# Designing a nanobody against a NUDIX hydrolase

The target is a NUDIX family hydrolase from the Terrabacteria group.

Target sequence: MKELWDAYDKDINKQELTLVRGEKIPKGYYHLVSEIIVYHKDKIILLTQRSFDKKIAPGLYEASSSGSVLKGETPLEAAKRELYEETGIKVTELIPTYKEIHEEFQTIFYGFIAKVDIQKDSIVLQKEETINYIWLSKEELLKLIQTDKYIPSHIKRLKEGLEKLDD

Starting nanobody, numbered sequentially rather than by an antibody scheme: ELQLVESGGGLVQAGGSLTVSCAASGRTFGVDLLGWSRQAPGKERELVAGIAPGGITHYADTVKGRFTISRDNAKNTLYLQMNSLKPEDTAMYYCAAIFALSRDDDAVYWGQGTQVTVSG

Predicted complex (target, then binder):
Amino acid sequence: MKELWDAYDKDINKQELTLVRGEKIPKGYYHLVSEIIVYHKDKIILLTQRSFDKKIAPGLYEASSSGSVLKGETPLEAAKRELYEETGIKVTELIPTYKEIHEEFQTIFYGFIAKVDIQKDSIVLQKEETINYIWLSKEELLKLIQTDKYIPSHIKRLKEGLEKLDD
Amino acid sequence: ELQLVESGGGLVQAGGSLTVSCAASGRTFGVDLLGWSRQAPGKERELVAGIAPGGITHYADTVKGRFTISRDNAKNTLYLQMNSLKPEDTAMYYCAAIFALSRDDDAVYWGQGTQVTVSG
């Protein structure tokens, strides 16, 4: 069973082409990915750790959740779905932060912040995909990304999102 | 634009050694894994070695102890040193830049490949 995406042009106009995860995206077309930073009222950020069984970025951290926008979804709808699936967190609102086109990935990233006031131990992970979670302050996270423990390709967009935490 | 150009392939006798290299240009830093894949005729492409930005390396069991991946940041070049070559190592070798797009999805940027043929 193949995952389907709507195709977009670089100006983010939906096209009549359907994309398939794992297949080559034709030149001039893009798919959408939502990225969510979970920010607690205590000014700490949720990080999730990828399984060591993952082929790419095994054991590395990301703040906090991400996923492809499915055919028929908006970036906001995908963000809420992915956050719930990956962490068990249900939110009614998300704060949009960035929208960035990455030509080398043929991907447009939509950033969001989820401000939460949940019990810090209430996280429910997808165990075969994600093996751990931690809460870090912004300062602690900025130190972590100077190490080899954070997903490198996410760092630039993470910094964009972190600038918006207290807006 | 990211570009990957492999070189160094050729014909080598079983038991011999060969180094293949991959010249990278564009945005090579910020990738989640640089690696070498190979594809023998009629077989699926197989990742044989990878190197993460922090220097951690990974090898397929079939090449472990015989192949060494390395990078030269000054030259933006990825290498695969292949020792004790066997006829079963015969394949097209592809350089790859790999990105974790989301938890369940990756993007792979491939080079054109370089042919390695091991005789005997």

All structures and binding effects here come from computer prediction, not laboratory measurement.

## Leu33Gln

Leu33Gln produces far tighter predicted binding than the starting sequence. In the binder's CDR1 loop, leucine simply rests against target Ile56. Glutamine keeps that contact and adds hydrogen bonds to the backbone of target Lys55 and Ala57, probably satisfying polar groups that leucine cannot. Nearby, binder Asp32, Ala52 and Pro53 gain contacts with target Ile151, Pro58 and Leu60, respectively. This mutant becomes the parent sequence.

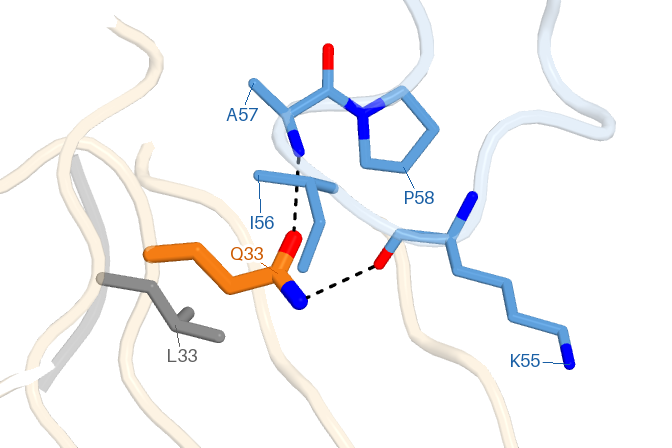
Leu33Gln, with the old side chain in gray, the new one in orange, and target Lys55, Ile56, Ala57 and Pro58 in blue. In every panel, a dashed line is a polar contact in that particular model; the description keeps to bonds found in a majority of the models.

## Gln33Ala, Ala52Ser and Asp106Tyr

For Gln33Ala, Ala52Ser and Asp106Tyr together, predicted binding heads sharply downward. Ala33 loses glutamine's hydrogen bonds and packing, and Ser52 in CDR2 lets go of target Pro58. In CDR3, Tyr106 meets target Ile56 as the aspartate does. Losing glutamine is a plausible cause, though the changes are not tested separately. The parent sequence stays.

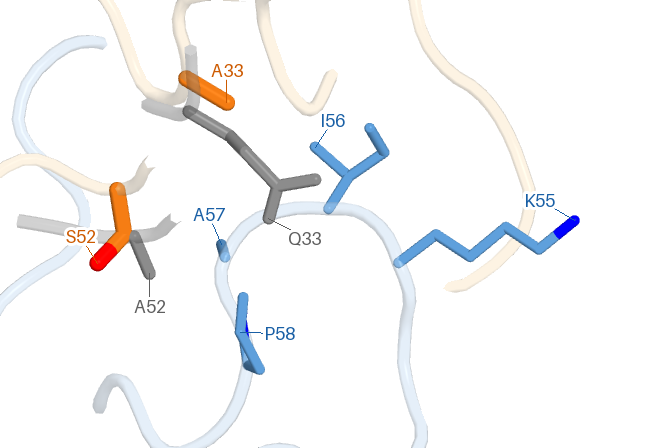
Gln33Ala and Ala52Ser beside target Lys55, Ile56, Ala57 and Pro58.

## Asp32Thr

With Asp32Thr, predicted affinity falls steeply. In the parent sequence, this CDR1 aspartate lies against target Ile151 and Ser153, hydrogen bonding to both the backbone and side chain of the serine. Threonine, branched and uncharged, may be unable to reproduce those bonds, but the mutant cannot be placed reliably on the target, so its contacts are unknown. Asp32 is kept.

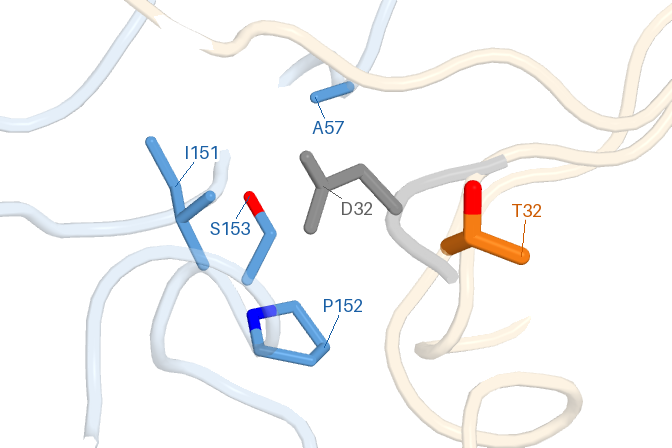
Asp32Thr laid onto the parent sequence's pose, near target Ala57, Ile151, Pro152 and Ser153.

## Arg27Asn

Arg27Asn is probably indistinguishable from the parent sequence in predicted binding. The CDR1 arginine only grazes target Glu104 and Phe105, and asparagine makes no lasting contact, so there seems to be little to lose in this setting. The change is not carried forward.

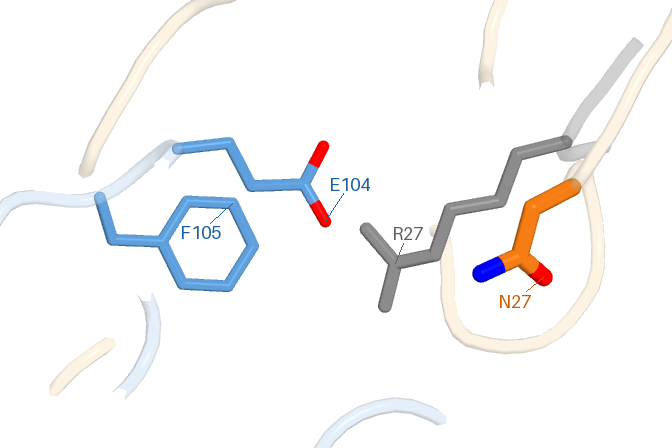
Arg27Asn with target Glu104 and Phe105.

## Phe99Ala

What Phe99Ala produces is weaker predicted binding. Both residues touch target Phe105 from CDR3, but a methyl group offers much less surface than an aromatic ring, which may explain the drop. Binder Tyr109 also loses its hydrogen bond to the backbone of target Glu104. Phe99 stays.

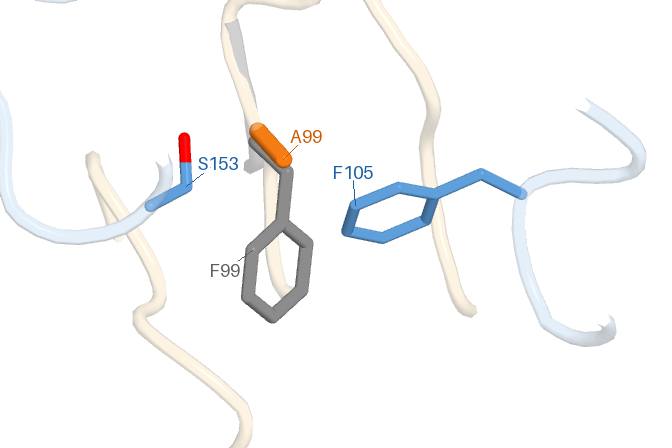
Phe99Ala with target Phe105 and Ser153.

## Gly30Lys

For Gly30Lys, predicted binding shows no clear movement. The CDR1 glycine brushes target Pro152 and Ser153, while lysine settles against the proline. That added contact brings no evident benefit, and the parent sequence keeps glycine.

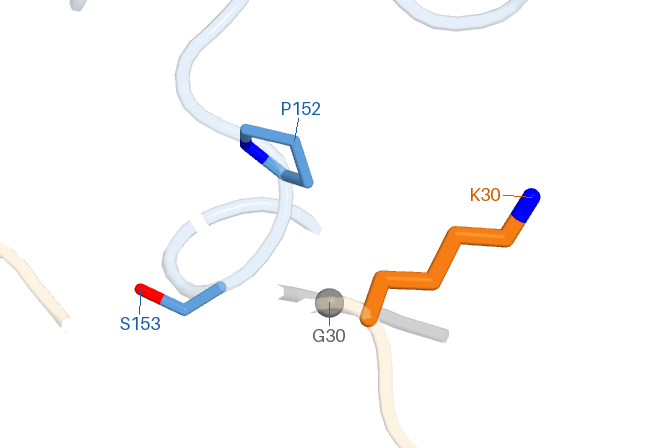
Gly30Lys beside target Pro152 and Ser153.

## Gln33Phe

With Gln33Phe, the binder's computed affinity drops a long way. The ring spreads across target Lys55, Ile56 and Pro58, but cannot make glutamine's hydrogen bonds to the backbone. Broader packing appears to be a poor substitute for polar pairing along this target loop, and Gln33 remains.

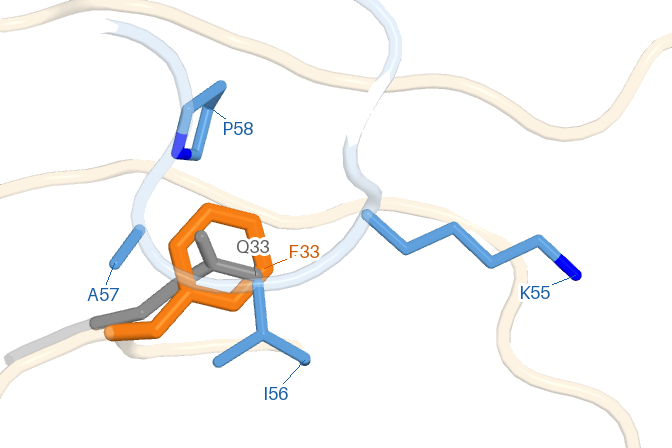
Gln33Phe with target Lys55, Ile56, Ala57 and Pro58.

## Gly30Tyr

Gly30Tyr is predicted to bind about as well as the parent sequence. Tyrosine leans on target Pro152, and its backbone hydrogen bonds to that of target Ser153. Glycine makes the same bond in the starting design, so it does not require the ring. The position seems tolerant of very different side chains, and the change is set aside.

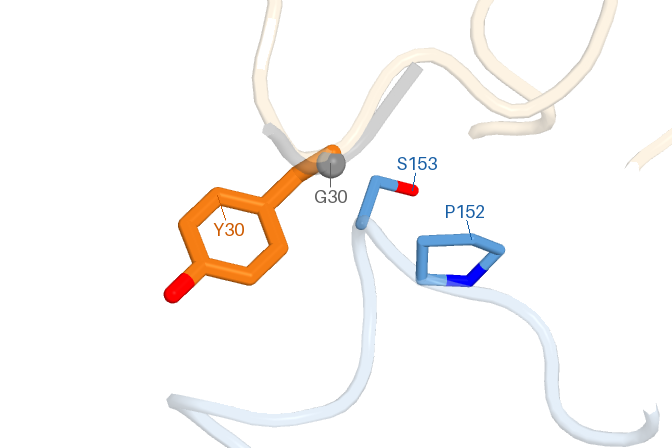
Gly30Tyr beside target Pro152 and Ser153.

## Asp32Trp, His58Asp and Ser102Tyr

Combining Asp32Trp, His58Asp and Ser102Tyr produces far weaker predicted binding. In the parent sequence, Asp32 bonds to target Ser153, His58 in CDR2 rests on target Lys55, and Ser102 in CDR3 fits against target Ser66 and Gly67. Large rings at binder positions 32 and 102 could crowd these sites, but the mutant has no dependable modelled pose, and no single change can be blamed. None is kept.

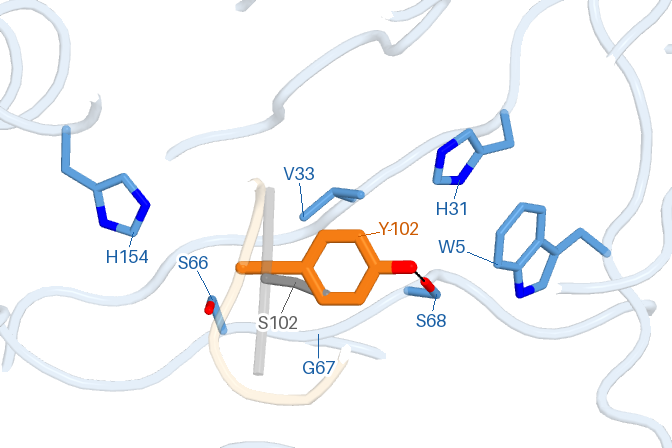
Ser102Tyr among target Trp5, His31, Val33, Ser66, Gly67, Ser68 and His154.

## Leu101Ile, Arg103Ser and Tyr109Pro

Leu101Ile, Arg103Ser and Tyr109Pro, all in CDR3, send predicted binding steeply down. Ile101 retains leucine's contact with target Phe105 and adds target Phe109. Ser103 hydrogen bonds to target Lys54, Ser66 and Glu86, but gives up arginine's salt bridge to Glu86 and its contacts with target Gln126 and Glu129. Pro109 loses tyrosine's hold on target Phe105 and the Glu104 backbone. Either set of losses could outweigh the gains, and the parent sequence stands.

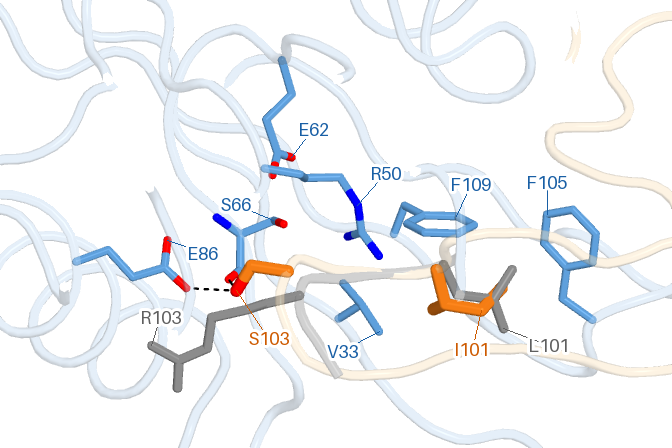
Arg103Ser and Leu101Ile with target residues including Ser66, Glu86, Phe105 and Phe109.

## Asp104Arg

With Asp104Arg, predicted affinity stays about where it is. This CDR3 aspartate sits near target Glu129, another negative charge. Arginine makes a salt bridge with that glutamate but also lies against the positive target Arg21, so it may just exchange one repulsion for another. Asp104 is retained.

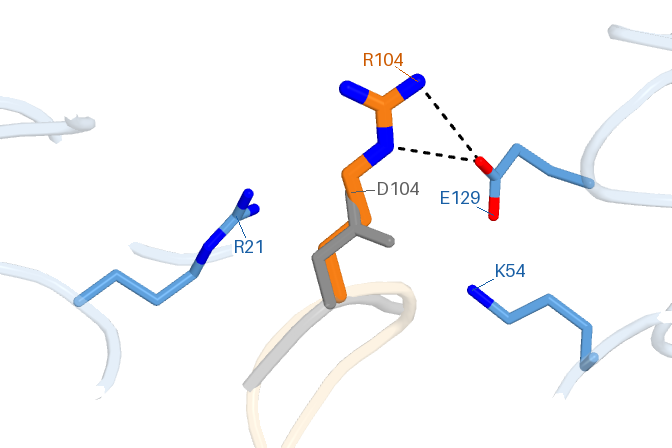
Asp104Arg with target Arg21, Lys54 and Glu129.

## Ile56Gln

Ile56Gln is expected to bind more loosely than the parent sequence. The binder's own Ile56, in CDR2, nestles against target Phe52 and Pro58. Glutamine hardly engages either, and binder Ala52 also loses touch with that proline. This nonpolar patch seems to prefer a hydrophobic partner, and isoleucine stays.

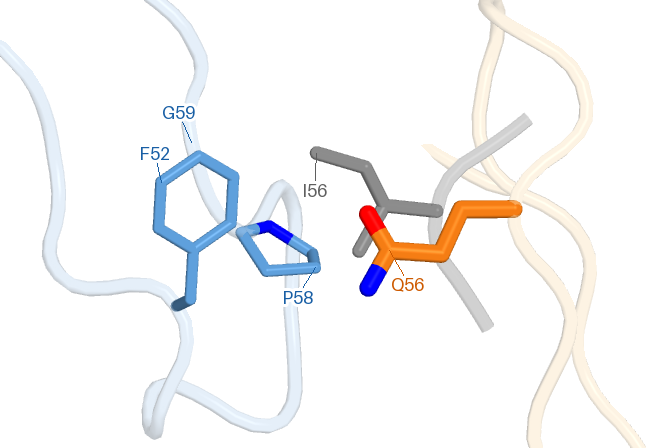
Binder Ile56Gln with target Phe52, Pro58 and Gly59.

## Gln33Ile

Gln33Ile yields much weaker modelled binding. Isoleucine touches target Ile56 but lacks the hydrogen bonds to the neighboring backbone. Contacts also disappear between binder Asp32, Pro53 and Tyr109 and target Ile151, Leu60 and Glu104, respectively. Leucine, phenylalanine and isoleucine all pack here and all trail glutamine, which points to its amide as the useful feature. The parent sequence is unchanged.

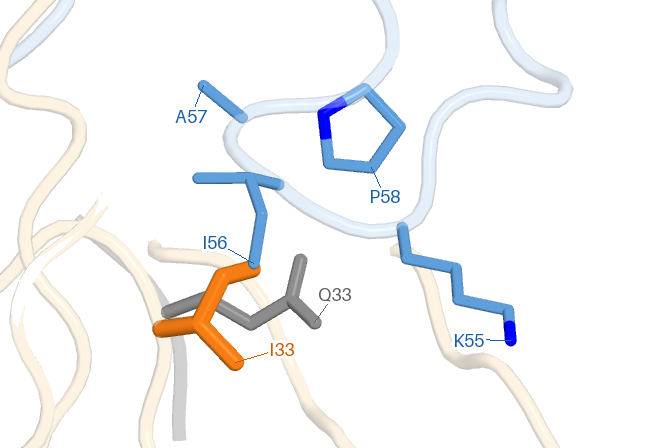
Gln33Ile with target Lys55, Ile56, Ala57 and Pro58.

## Ala100Leu

For Ala100Leu, the predicted direction of binding is upward. The CDR3 alanine offers only a backbone hydrogen bond to target His154. Leucine preserves it, adds another to target Ser153, and reaches target Arg50, Ile56, Ala57 and Ile151, apparently filling a largely nonpolar space.

Elsewhere, the backbone of binder Arg103 gains a bond to target Arg50 and binder Asp105 meets target Arg21, while binder Asp32 slips off target Ile151. This mutant, carrying Gln33 and Leu100, becomes the parent sequence.

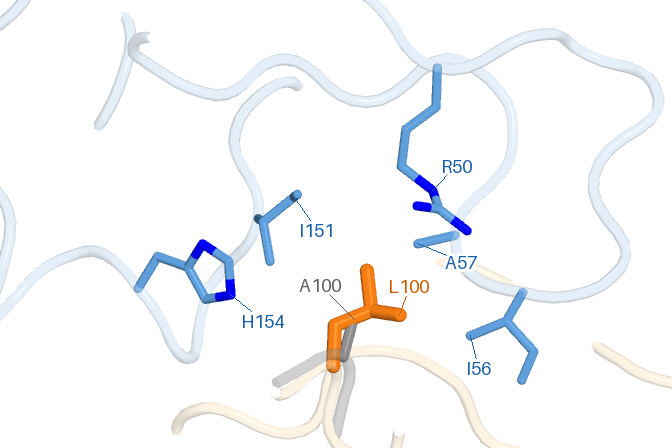
Ala100Leu among target Arg50, Ile56, Ala57, Ile151 and His154.

## Phe29Tyr, Gly30Asp and His58Tyr

With Phe29Tyr, Gly30Asp and His58Tyr, predicted affinity rises. Position 29 stays peripheral, skimming target Lys156 before and Pro152 after. Asp30 rests on target Pro152 but loses glycine's backbone bond to target Ser153, and Tyr58 lies on target Lys55 as histidine does. Binder Pro53 picks up target Asp148, while binder Ala52 leaves target Pro58. These modest shifts do not clearly explain the gain or single out one change. All three enter the parent sequence.

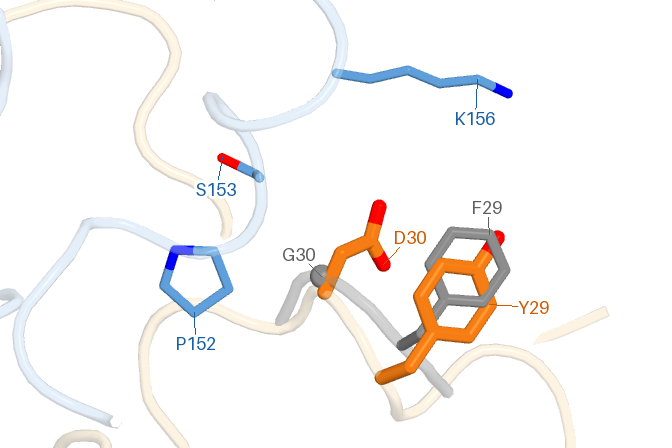
Gly30Asp and Phe29Tyr with target Pro152, Ser153 and Lys156.

## Arg27Pro, Asp32Glu and Tyr109Ile

The mutant with Arg27Pro, Asp32Glu and Tyr109Ile is predicted to bind far more loosely than the parent sequence. Proline removes a salt bridge that Arg27 now forms with target Glu104. Ile109 only skims that glutamate, losing tyrosine's bond to its backbone and the contact with target Phe105. Glu32 keeps the bonds to target Ser153 and extends to target Ala57 and Pro152. The visible losses are at positions 27 and 109, though the longer acid may have a cost too. None of the changes is adopted.

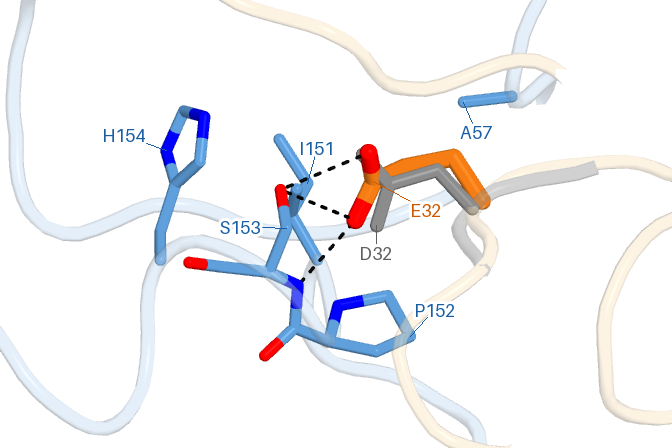
Asp32Glu with target Ala57, Ile151, Pro152, Ser153 and His154.

## Pro53Thr

Pro53Thr leaves predicted binding essentially unaltered. In CDR2, threonine keeps proline's contacts with target Asp148 and Pro152 but loses target Leu60. Binder Ala52 meanwhile settles against target Ala57 and Pro58, perhaps compensating. Pro53 stays.

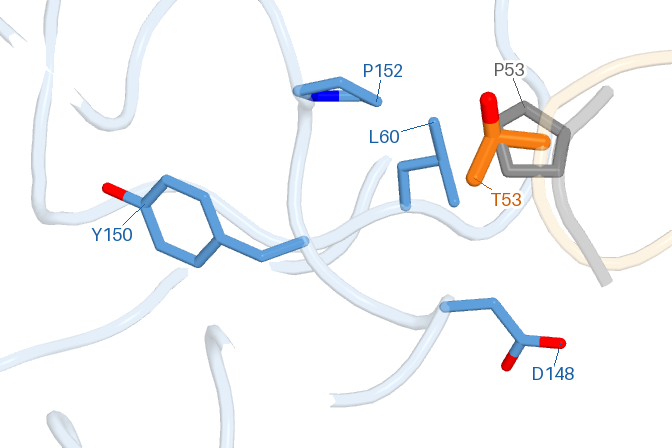
Pro53Thr with target Leu60, Asp148, Tyr150 and Pro152.

## The resulting nanobody

The best design overall carries Phe29Tyr, Gly30Asp, Leu33Gln, His58Tyr and Ala100Leu. It is predicted to bind far more tightly than the starting nanobody, and its interface is modelled with confidence.

Final sequence: ELQLVESGGGLVQAGGSLTVSCAASGRTYDVDQLGWSRQAPGKERELVAGIAPGGITYYADTVKGRFTISRDNAKNTLYLQMNSLKPEDTAMYYCAAIFLLSRDDDAVYWGQGTQVTVSG

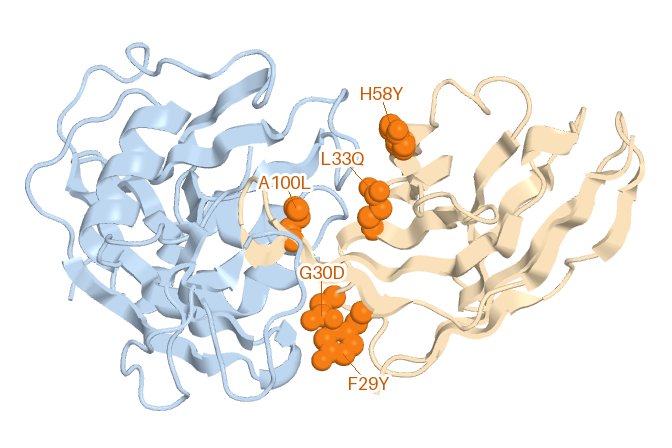
The whole final complex, with the target in pale blue, the binder in pale orange, and side chains that differ from the start as orange spheres.

## What this target wants from a binder

In CDR1, the predictions favor specific hydrogen bonding: glutamine at binder position 33 for the backbone of target Lys55 and Ala57, and aspartate at 32 for target Ser153. In the other loops they favor substantial hydrophobic side chains, with leucine at 100 reaching target Ile56 and Ile151, phenylalanine at 99 on target Phe105, and isoleucine at 56 against target Phe52 and Pro58.

Binder Arg103, paired with target Glu86, also looks worth keeping, as do the small Ser102 and the aromatic Tyr109, though that evidence comes from combined changes. Binder Tyr29, Asp30 and Tyr58 are supported only as a group, and positions 30, 53 and 104 tolerate the single changes tried.

The predictions argue against hydrophobic side chains at binder position 33, threonine at 32, a small residue at 99 and a polar one at 56. Extra contact alone is no guide: the favored side chains match the surface they face, offering hydrogen bonds to exposed backbone and hydrocarbon to nonpolar patches.